# Building a minibinder against the loops of an ADP-ribose pyrophosphatase

Protein loops pose an awkward chemical problem for a binder. They mix greasy rings with charged side chains and exposed backbone, and any polar group that gives up its water needs a new partner. This site, on an ADP-ribose pyrophosphatase from Flavobacteriaceae, was made mostly of loops, and the challenger was a helical minibinder of 63 residues.

Target sequence: MSISQSISVTTDAVLFTLRKSEIYVLLIQRKNSPFKNHWALPGGFVEDNERVKTACQRELKEETGLSIPISTFVFIDYFDNPKRDPRGRTLSFVFGVILEKPLRVKGSDDANKAEWINLKKISNLAFDHFEIIQKAKHKLLDHKI

Starting binder: MTLEEARRRGGEEMRAAMEERRPYYQRLLGLSDEEFDAFVEVDAPDGEDQAAIAYEKARRRAQ

This is the structural model for those sequences.
Amino acid sequence: MSISQSISVTTDAVLFTLRKSEIYVLLIQRKNSPFKNHWALPGGFVEDNERVKTACQRELKEETGLSIPISTFVFIDYFDNPKRDPRGRTLSFVFGVILEKPLRVKGSDDANKAEWINLKKISNLAFDHFEIIQKAKHKLLDHKI
Amino acid sequence: MTLEEARRRGGEEMRAAMEERRPYYQRLLGLSDEEFDAFVEVDAPDGEDQAAIAYEKARRRAQ
């Protein structure tokens, strides 16, 4: 029997905005394997001694240039499929934000891109990020009263 | 362990991890066997990717 396992905590940010009545989501283009050249949500590993929301804010700033107040983050869900990340066993804690307008974004490195992409036109998504986006859309947008 | 050995291990580990996840990713990406094989080859870590992957794994193990 073994109870020891290595699990990394990651976080991803789902930012939505409306433009001409269509939903756009903020994505970055991956530079490195795994999922090289696929679009992905801004995010990454939570560091030692770092709170998860802080990590989400930090990764978002690093990868897209946006400074989003932690108070505006809405917890969406965690995603824990054992096979979701080929780098190792990961759990992702996902936060969402609705922005009233598409703020300007800038990728973190020369080859890395950040763009607002129409939800109806997304393709080549990394990992389980399509499922994550659909869950966030459902929670934040689909059942408004 | 030499840098070249670290790069080789990183590449081998990533290929194994992708293969282990074949049914899962085929479903998520809508890929046939041939398309998944091609995806893995295009996505295969190169020298810089392999070094970055190996460095990150070593860092995580040390923590």

Every structure and binding outcome here was computed by a predictive model, not measured. A script picked each mutation and applied it to the reference, meaning the best design up to that point.

## Design 1: P45E

P45, in the binder's second helix, rested against the target's S33. On this prediction, P45E would make binding much stronger, and it was carried forward.

The glutamate found no lasting partner, but the interface shifted around it. Binder M14 moved from target P86 to S33, M18 reached target F35, and Y25 gained a hydrogen bond to the target's K83 backbone. Binder D43 lost a backbone hydrogen bond to S33, and D49 its salt bridge to target K36. Removing the rigid proline may have let the helix settle differently.

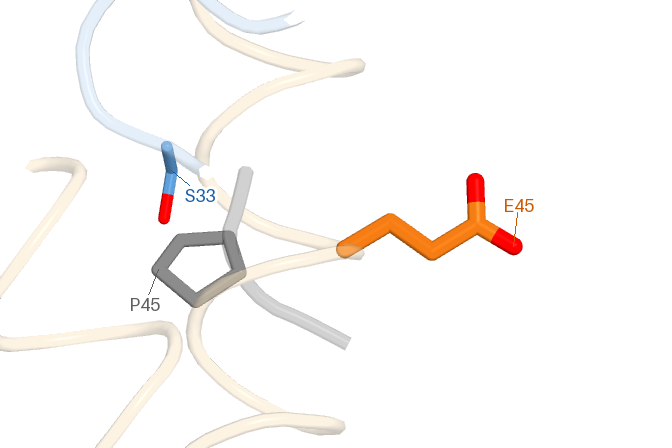
P45E beside target S33, with the old side chain in gray, the new one in orange and target residues in blue. These views use one predicted model apiece and draw its polar contacts as dashes; some don't hold up in repeat predictions, and the text doesn't count them.

## Design 2: Y25K

Y25, in the first helix, lay against target F35 and R84 and hydrogen-bonded to the K83 and R84 backbone. The binder with Y25K was predicted to underperform the reference badly.

The model could not place it reliably. Lysine probably replaced neither the ring's flat surface nor its precisely positioned hydroxyl.

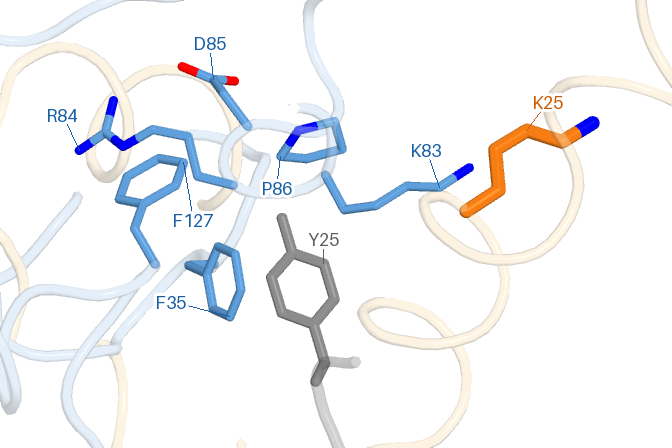
Y25K overlaid on the earlier design's pose, near target F35, K83 and R84.

## Design 3: Y24Q

The binder's neighboring tyrosine, Y24, covered target N81, K83 and R84. Applied to the reference, Y24Q strongly disfavored binding in the model.

No dependable pose emerged. Lysine and arginine have long hydrocarbon stems, and a ring likely covered them better than a small, polar amide could.

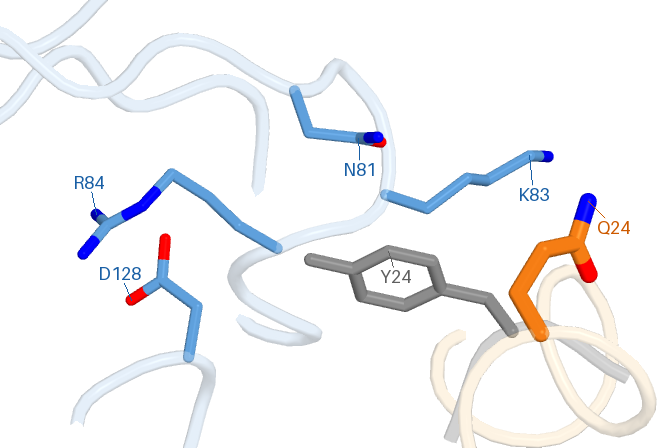
Y24Q overlaid on the earlier design's pose, near target N81, K83 and R84.

## Design 4: G47A

G47, in the second helix, only grazed target S33. The G47A variant seemed, by prediction, to bind more strongly than the reference, and it took over that role.

Alanine also just brushed S33, and binder M14 lost its contact there, so contacts did not explain the gain. Alanine favors helices more than glycine does and may have steadied this stretch.

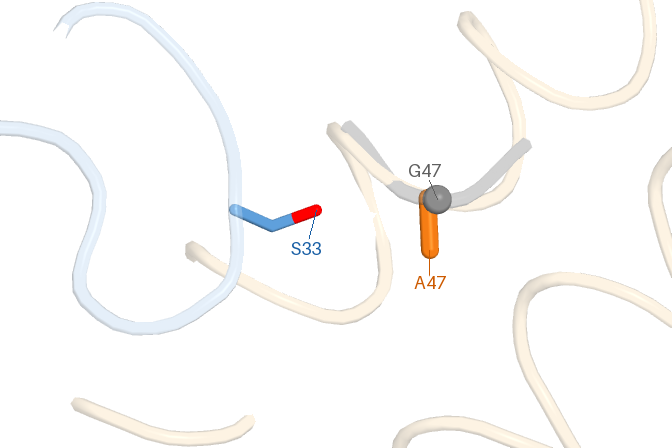
G47A beside target S33.

## Design 5: R21F

R21, in the first helix, lay along target K83, D85 and P86 and hydrogen-bonded to the K83 and D85 backbone. The computed verdict on R21F was a severely impaired binder.

Phenylalanine touched only K83, and binder Y25 lost its hold on target R84. Binder L28 traded target D128 for F127, while L29 reached F35. The likely problem was that the new side chain could donate no hydrogen bonds to the loop.

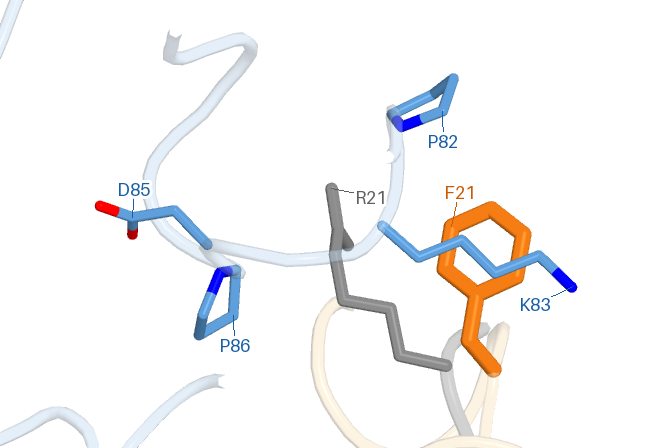
R21F near target K83, D85 and P86.

## Design 6: Y25W

Binder Y25 sat against target F35 and R84, with a hydrogen bond to the R84 backbone. On this prediction, Y25W would make binding far weaker.

As with lysine, the pose was uncertain. Aromatic character alone was evidently insufficient: tryptophan is bulkier and holds its hydrogen-bond donor in a different place.

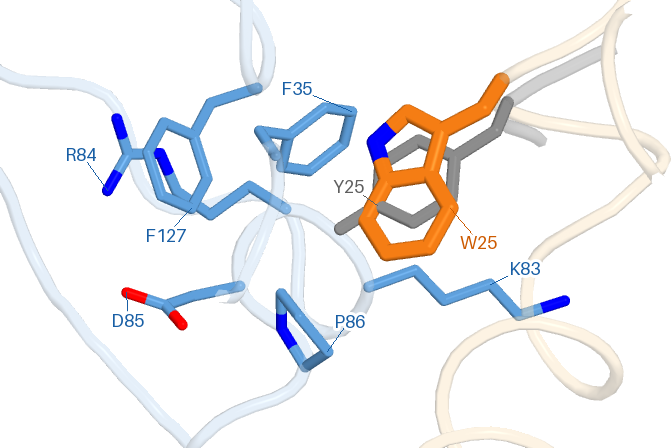
Y25W near target F35, K83 and R84.

## Design 7: D43Y

D43, in the second helix, touched target S33 and P34 and hydrogen-bonded to the F35 and K36 backbone. The binder with D43Y fell far short of the reference in predicted binding.

The model found no convincing placement. A compact carboxylate is well suited to accepting hydrogen bonds from backbone NH groups, and a large ring probably could not fit the same spot.

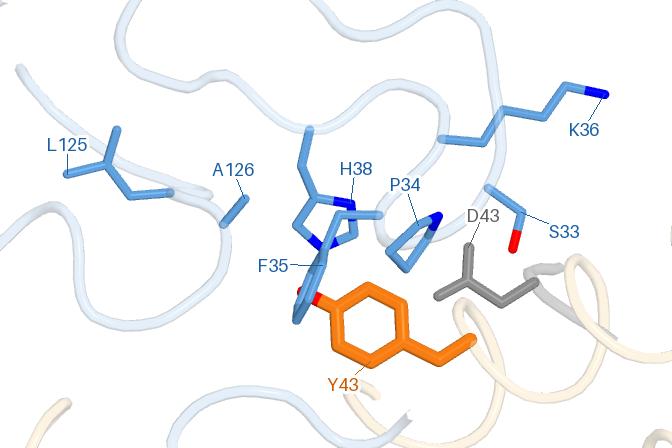
D43Y near target S33, P34, F35 and K36.

## Design 8: D43E

This mutation lengthened the same aspartate, which met the target loop from S33 to K36, by one carbon. In the model, D43E disfavored binding.

Glutamate kept the backbone hydrogen bonds and also leaned on F35. However, binder M18 lost F35, and Q50 replaced D46 against target N32. The charge apparently suited the loop, but the extra length may have displaced neighboring contacts.

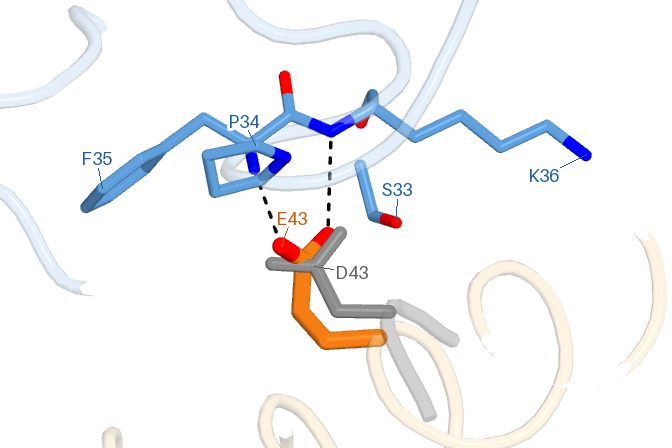
D43E near target S33, P34, F35 and K36.

## Design 9: D46V

One helical turn along, binder D46 touched target N32, S33 and K36. It hydrogen-bonded to the side chain and backbone of S33 and formed a salt bridge with K36. The D46V variant was expected to bind much less strongly than the reference.

Valine touched the same residues without those polar bonds. Binder D43 and Q50 gained contacts on this loop, while M18 lost target F35 and Y25 some contact with R84. Filling the space was apparently no substitute for the carboxylate.

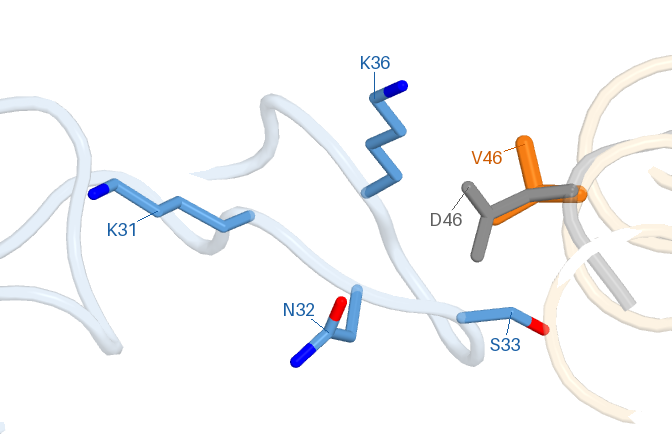
D46V near target N32, S33 and K36.

## Design 10: L29I

L29, in the first helix, rested on target N124. The computed verdict on L29I was a roughly equivalent binder, so leucine stayed.

Isoleucine kept N124 and added target F35. Rearranging a hydrocarbon side chain of the same size seemingly changed too little to matter.

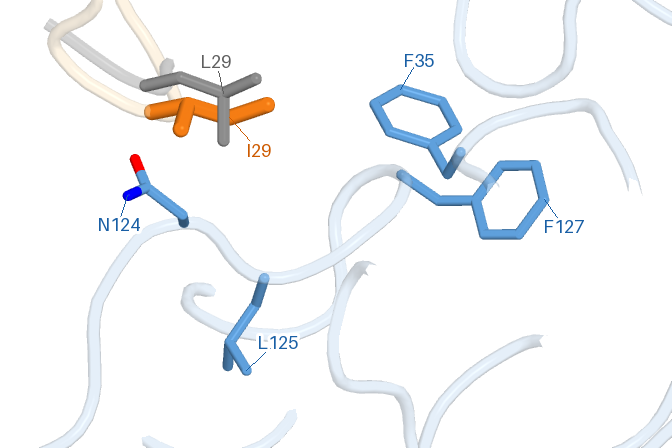
L29I near target F35 and N124.

## Design 11: L29Y

Here the same leucine, still against target N124, became tyrosine. On this prediction, L29Y would make binding stronger, and it joined the reference.

The ring lay against target L125 and F130, and the residue hydrogen-bonded to the backbone of A126, F127 and F130. Binder Y25 traded packing against target R84 for F127, and M14 regained S33. Tyrosine likely combined the reach and the polar tip needed to engage this loop.

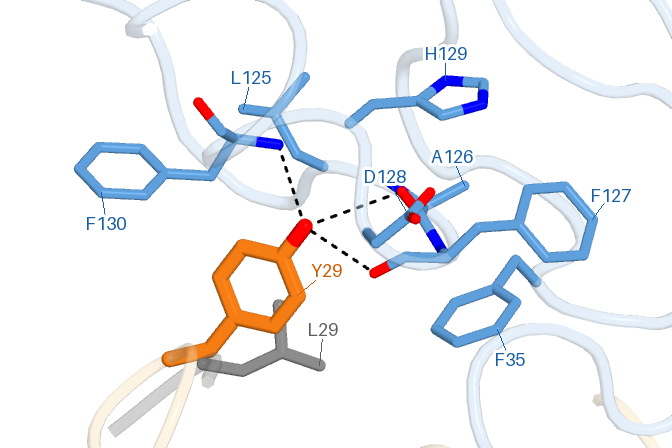
L29Y near target L125, A126, F127 and F130.

## Design 12: R21M

Binder R21 still ran along target K83, D85 and P86, bonding to the loop's backbone. The binder with R21M was predicted to underperform the reference.

Methionine touched target F35 and P86 but made no hydrogen bonds. Binder Y25 lost target F127 and switched its backbone bond from R84 to L125, L28 lost E131, and Y29 gained a bond to the H129 backbone. Both nonpolar replacements at position 21 thus loosened Y25 too, suggesting that arginine helped align the helix with this loop.

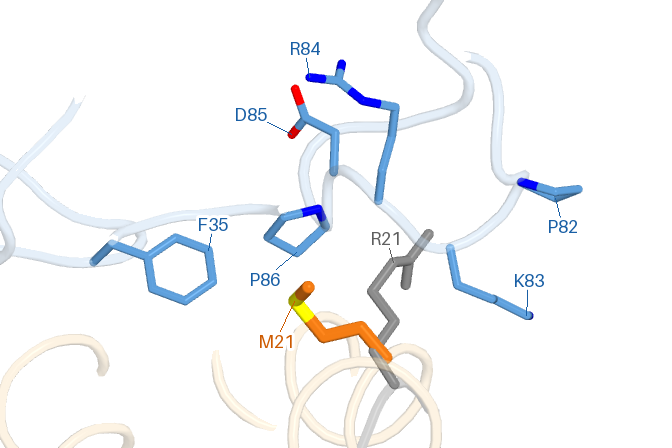
R21M near target F35, K83, D85 and P86.

## Design 13: F39I

F39, in the second helix, sat against target F35 and H38. Applied to the reference, F39I favored binding in the model and was kept.

Isoleucine held both contacts, and binder Y25 newly reached target P86. The smaller side chain may have let the surfaces nestle closer, though the contacts gave only a hint of this.

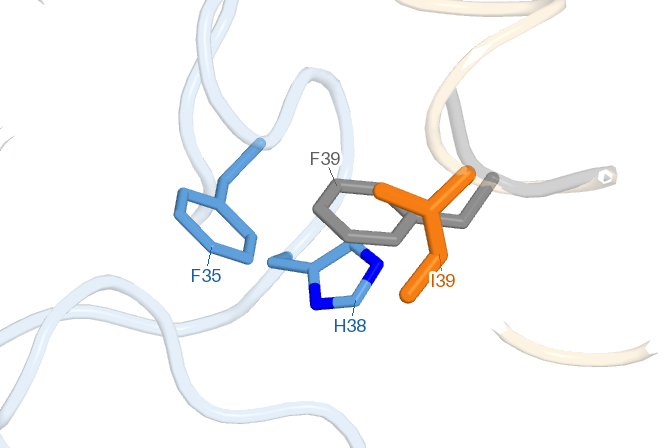
F39I near target F35 and H38.

## Design 14: A17T

A17, in the first helix, touched target P86. The A17T variant seemed to bind about as strongly as the reference in the prediction, and was not adopted.

Threonine kept that contact and added a hydrogen bond to the P86 backbone, while binder M18 lost target F35. The gain and loss may have canceled.

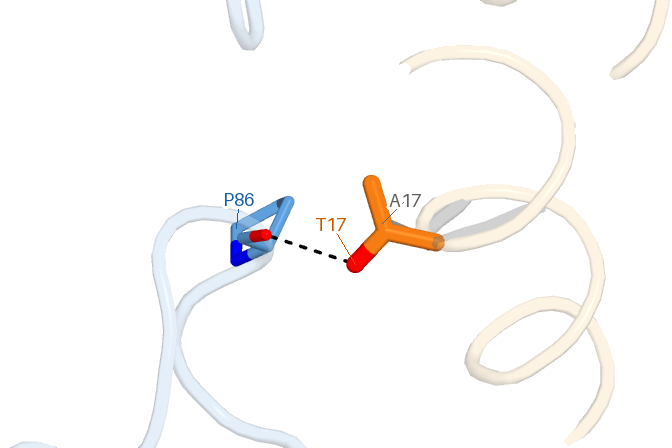
A17T beside target P86.

## Design 15: L28Y

L28, in the first helix, lay against target D128 and E131. The computed verdict on L28Y was an impaired binder.

Tyrosine hydrogen-bonded to the backbone of both and also touched target F130, but binder Y29 lost its bond to the F130 backbone. The adjacent tyrosines may have competed for room, leaving the extra contacts a poor trade.

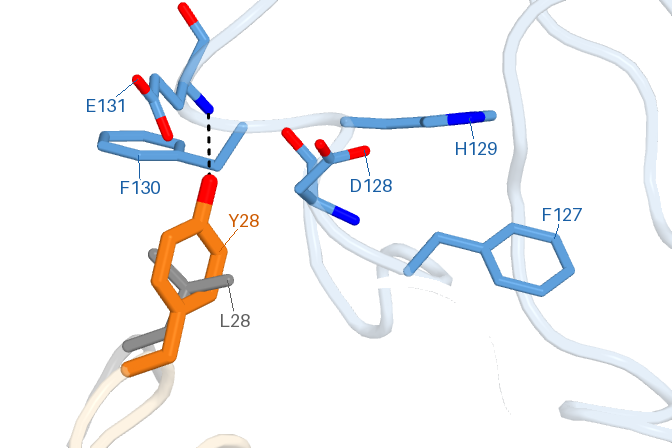
L28Y near target D128, F130 and E131.

## Design 16: Y29N

Binder Y29 lay against target L125 and F130 and bonded to the A126, F127 and F130 backbone. On this prediction, Y29N would make binding much weaker.

The model could not settle on a trustworthy pose. Asparagine can form hydrogen bonds, but it probably lacked both tyrosine's reach and the greasy surface that leucine and isoleucine had supplied.

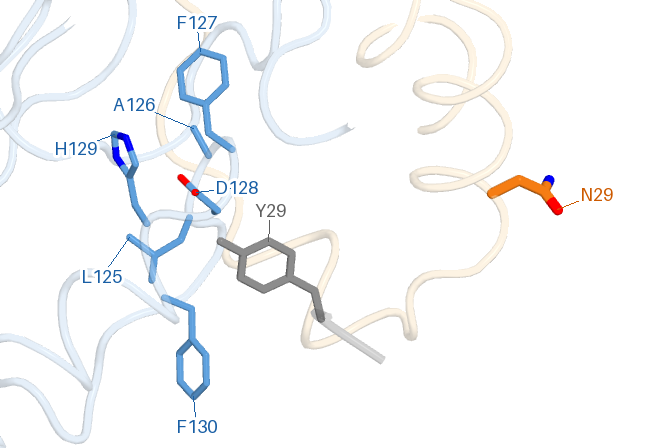
Y29N overlaid on the earlier design's pose, near target L125, A126, F127 and F130.

## Design 17: E20A

E20, in the first helix, formed a salt bridge with target K83. The binder with E20A roughly matched the reference in predicted binding, and glutamate stayed.

Alanine hardly reached K83. The bridge was probably worth little, as is common when charged groups remain exposed to water.

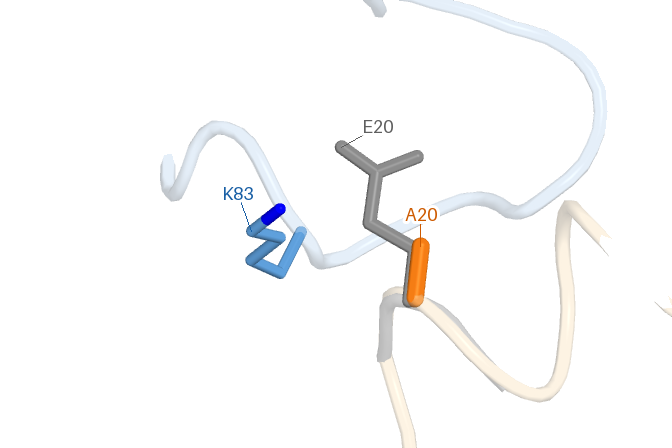
E20A beside target K83.

## Design 18: Q50R

Q50, in the second helix, made only glancing contact with target N32. In the model, Q50R was essentially binding-neutral, so it was not carried forward.

Arginine settled against N32 and hydrogen-bonded to the side chain and backbone of target S33. The cost of ordering and dehydrating a long side chain may have offset those bonds.

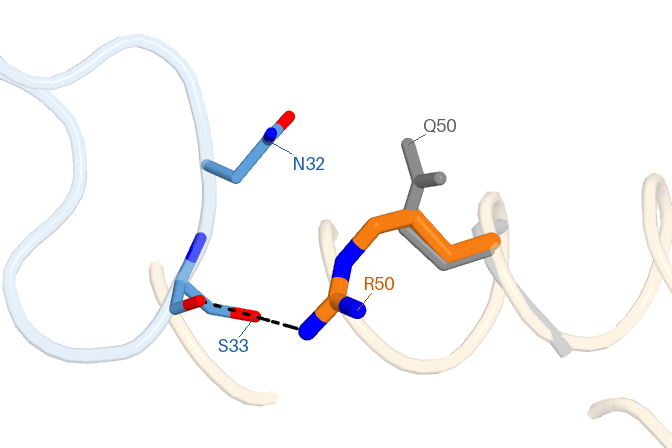
Q50R near target N32 and S33.

## Design 19: D43F

Binder D43 still touched target S33 and P34 and bonded to the F35 and K36 backbone. The D43F variant was expected to bind far less strongly than the reference.

As with tyrosine, no reliable pose appeared. Phenylalanine added bulk and removed the hydrogen-bond acceptors, and the whole series suggested that this position needed a short carboxylate.

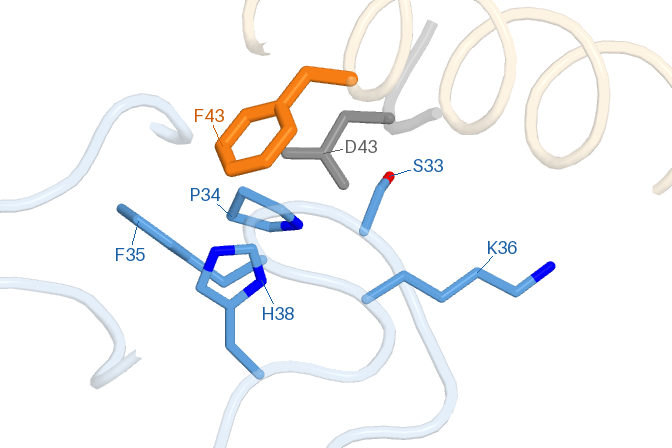
D43F near target S33, P34, F35 and K36.

## What this target wants

The best design came from design 13 and carried P45E, G47A, L29Y and F39I. Its predicted binding was far better than that of the starting binder, and its interface was modelled with confidence.

Final binder: MTLEEARRRGGEEMRAAMEERRPYYQRLYGLSDEEFDAIVEVDAEDAEDQAAIAYEKARRRAQ

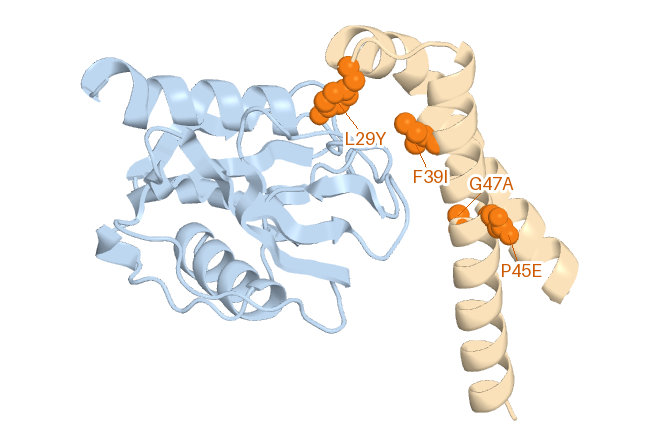
The final complex, with the target in pale blue, the binder in pale orange and side chains that differ from the start as orange spheres.

The predictions favored side chains shaped to meet the backbone of the target's loops. On the binder's first helix, that meant arginine at 21 and tyrosine at 25 for the target's K83 to P86 stretch, with tyrosine at 24 covering the nearby side chains. Tyrosine at 29 served the L125 to F130 stretch, preferably with leucine beside it at 28.

On the second helix, the predictions favored aspartates at 43 and 46 for the target's N32 to K36 loop, and isoleucine over phenylalanine at 39, against target F35 and H38. Glutamate at 45 and alanine at 47 helped with little direct contact, possibly through the helix's shape.

The changes to avoid, by these predictions, were nonpolar residues at binder positions 21 and 46, longer or aromatic ones at 43, and a tyrosine at 28 next to Y29. Glutamine at 24, lysine or tryptophan at 25 and asparagine at 29 were also strongly disfavored. Adding hydrogen bonds at 17 or 50, or removing the salt bridge at 20, made little predicted difference.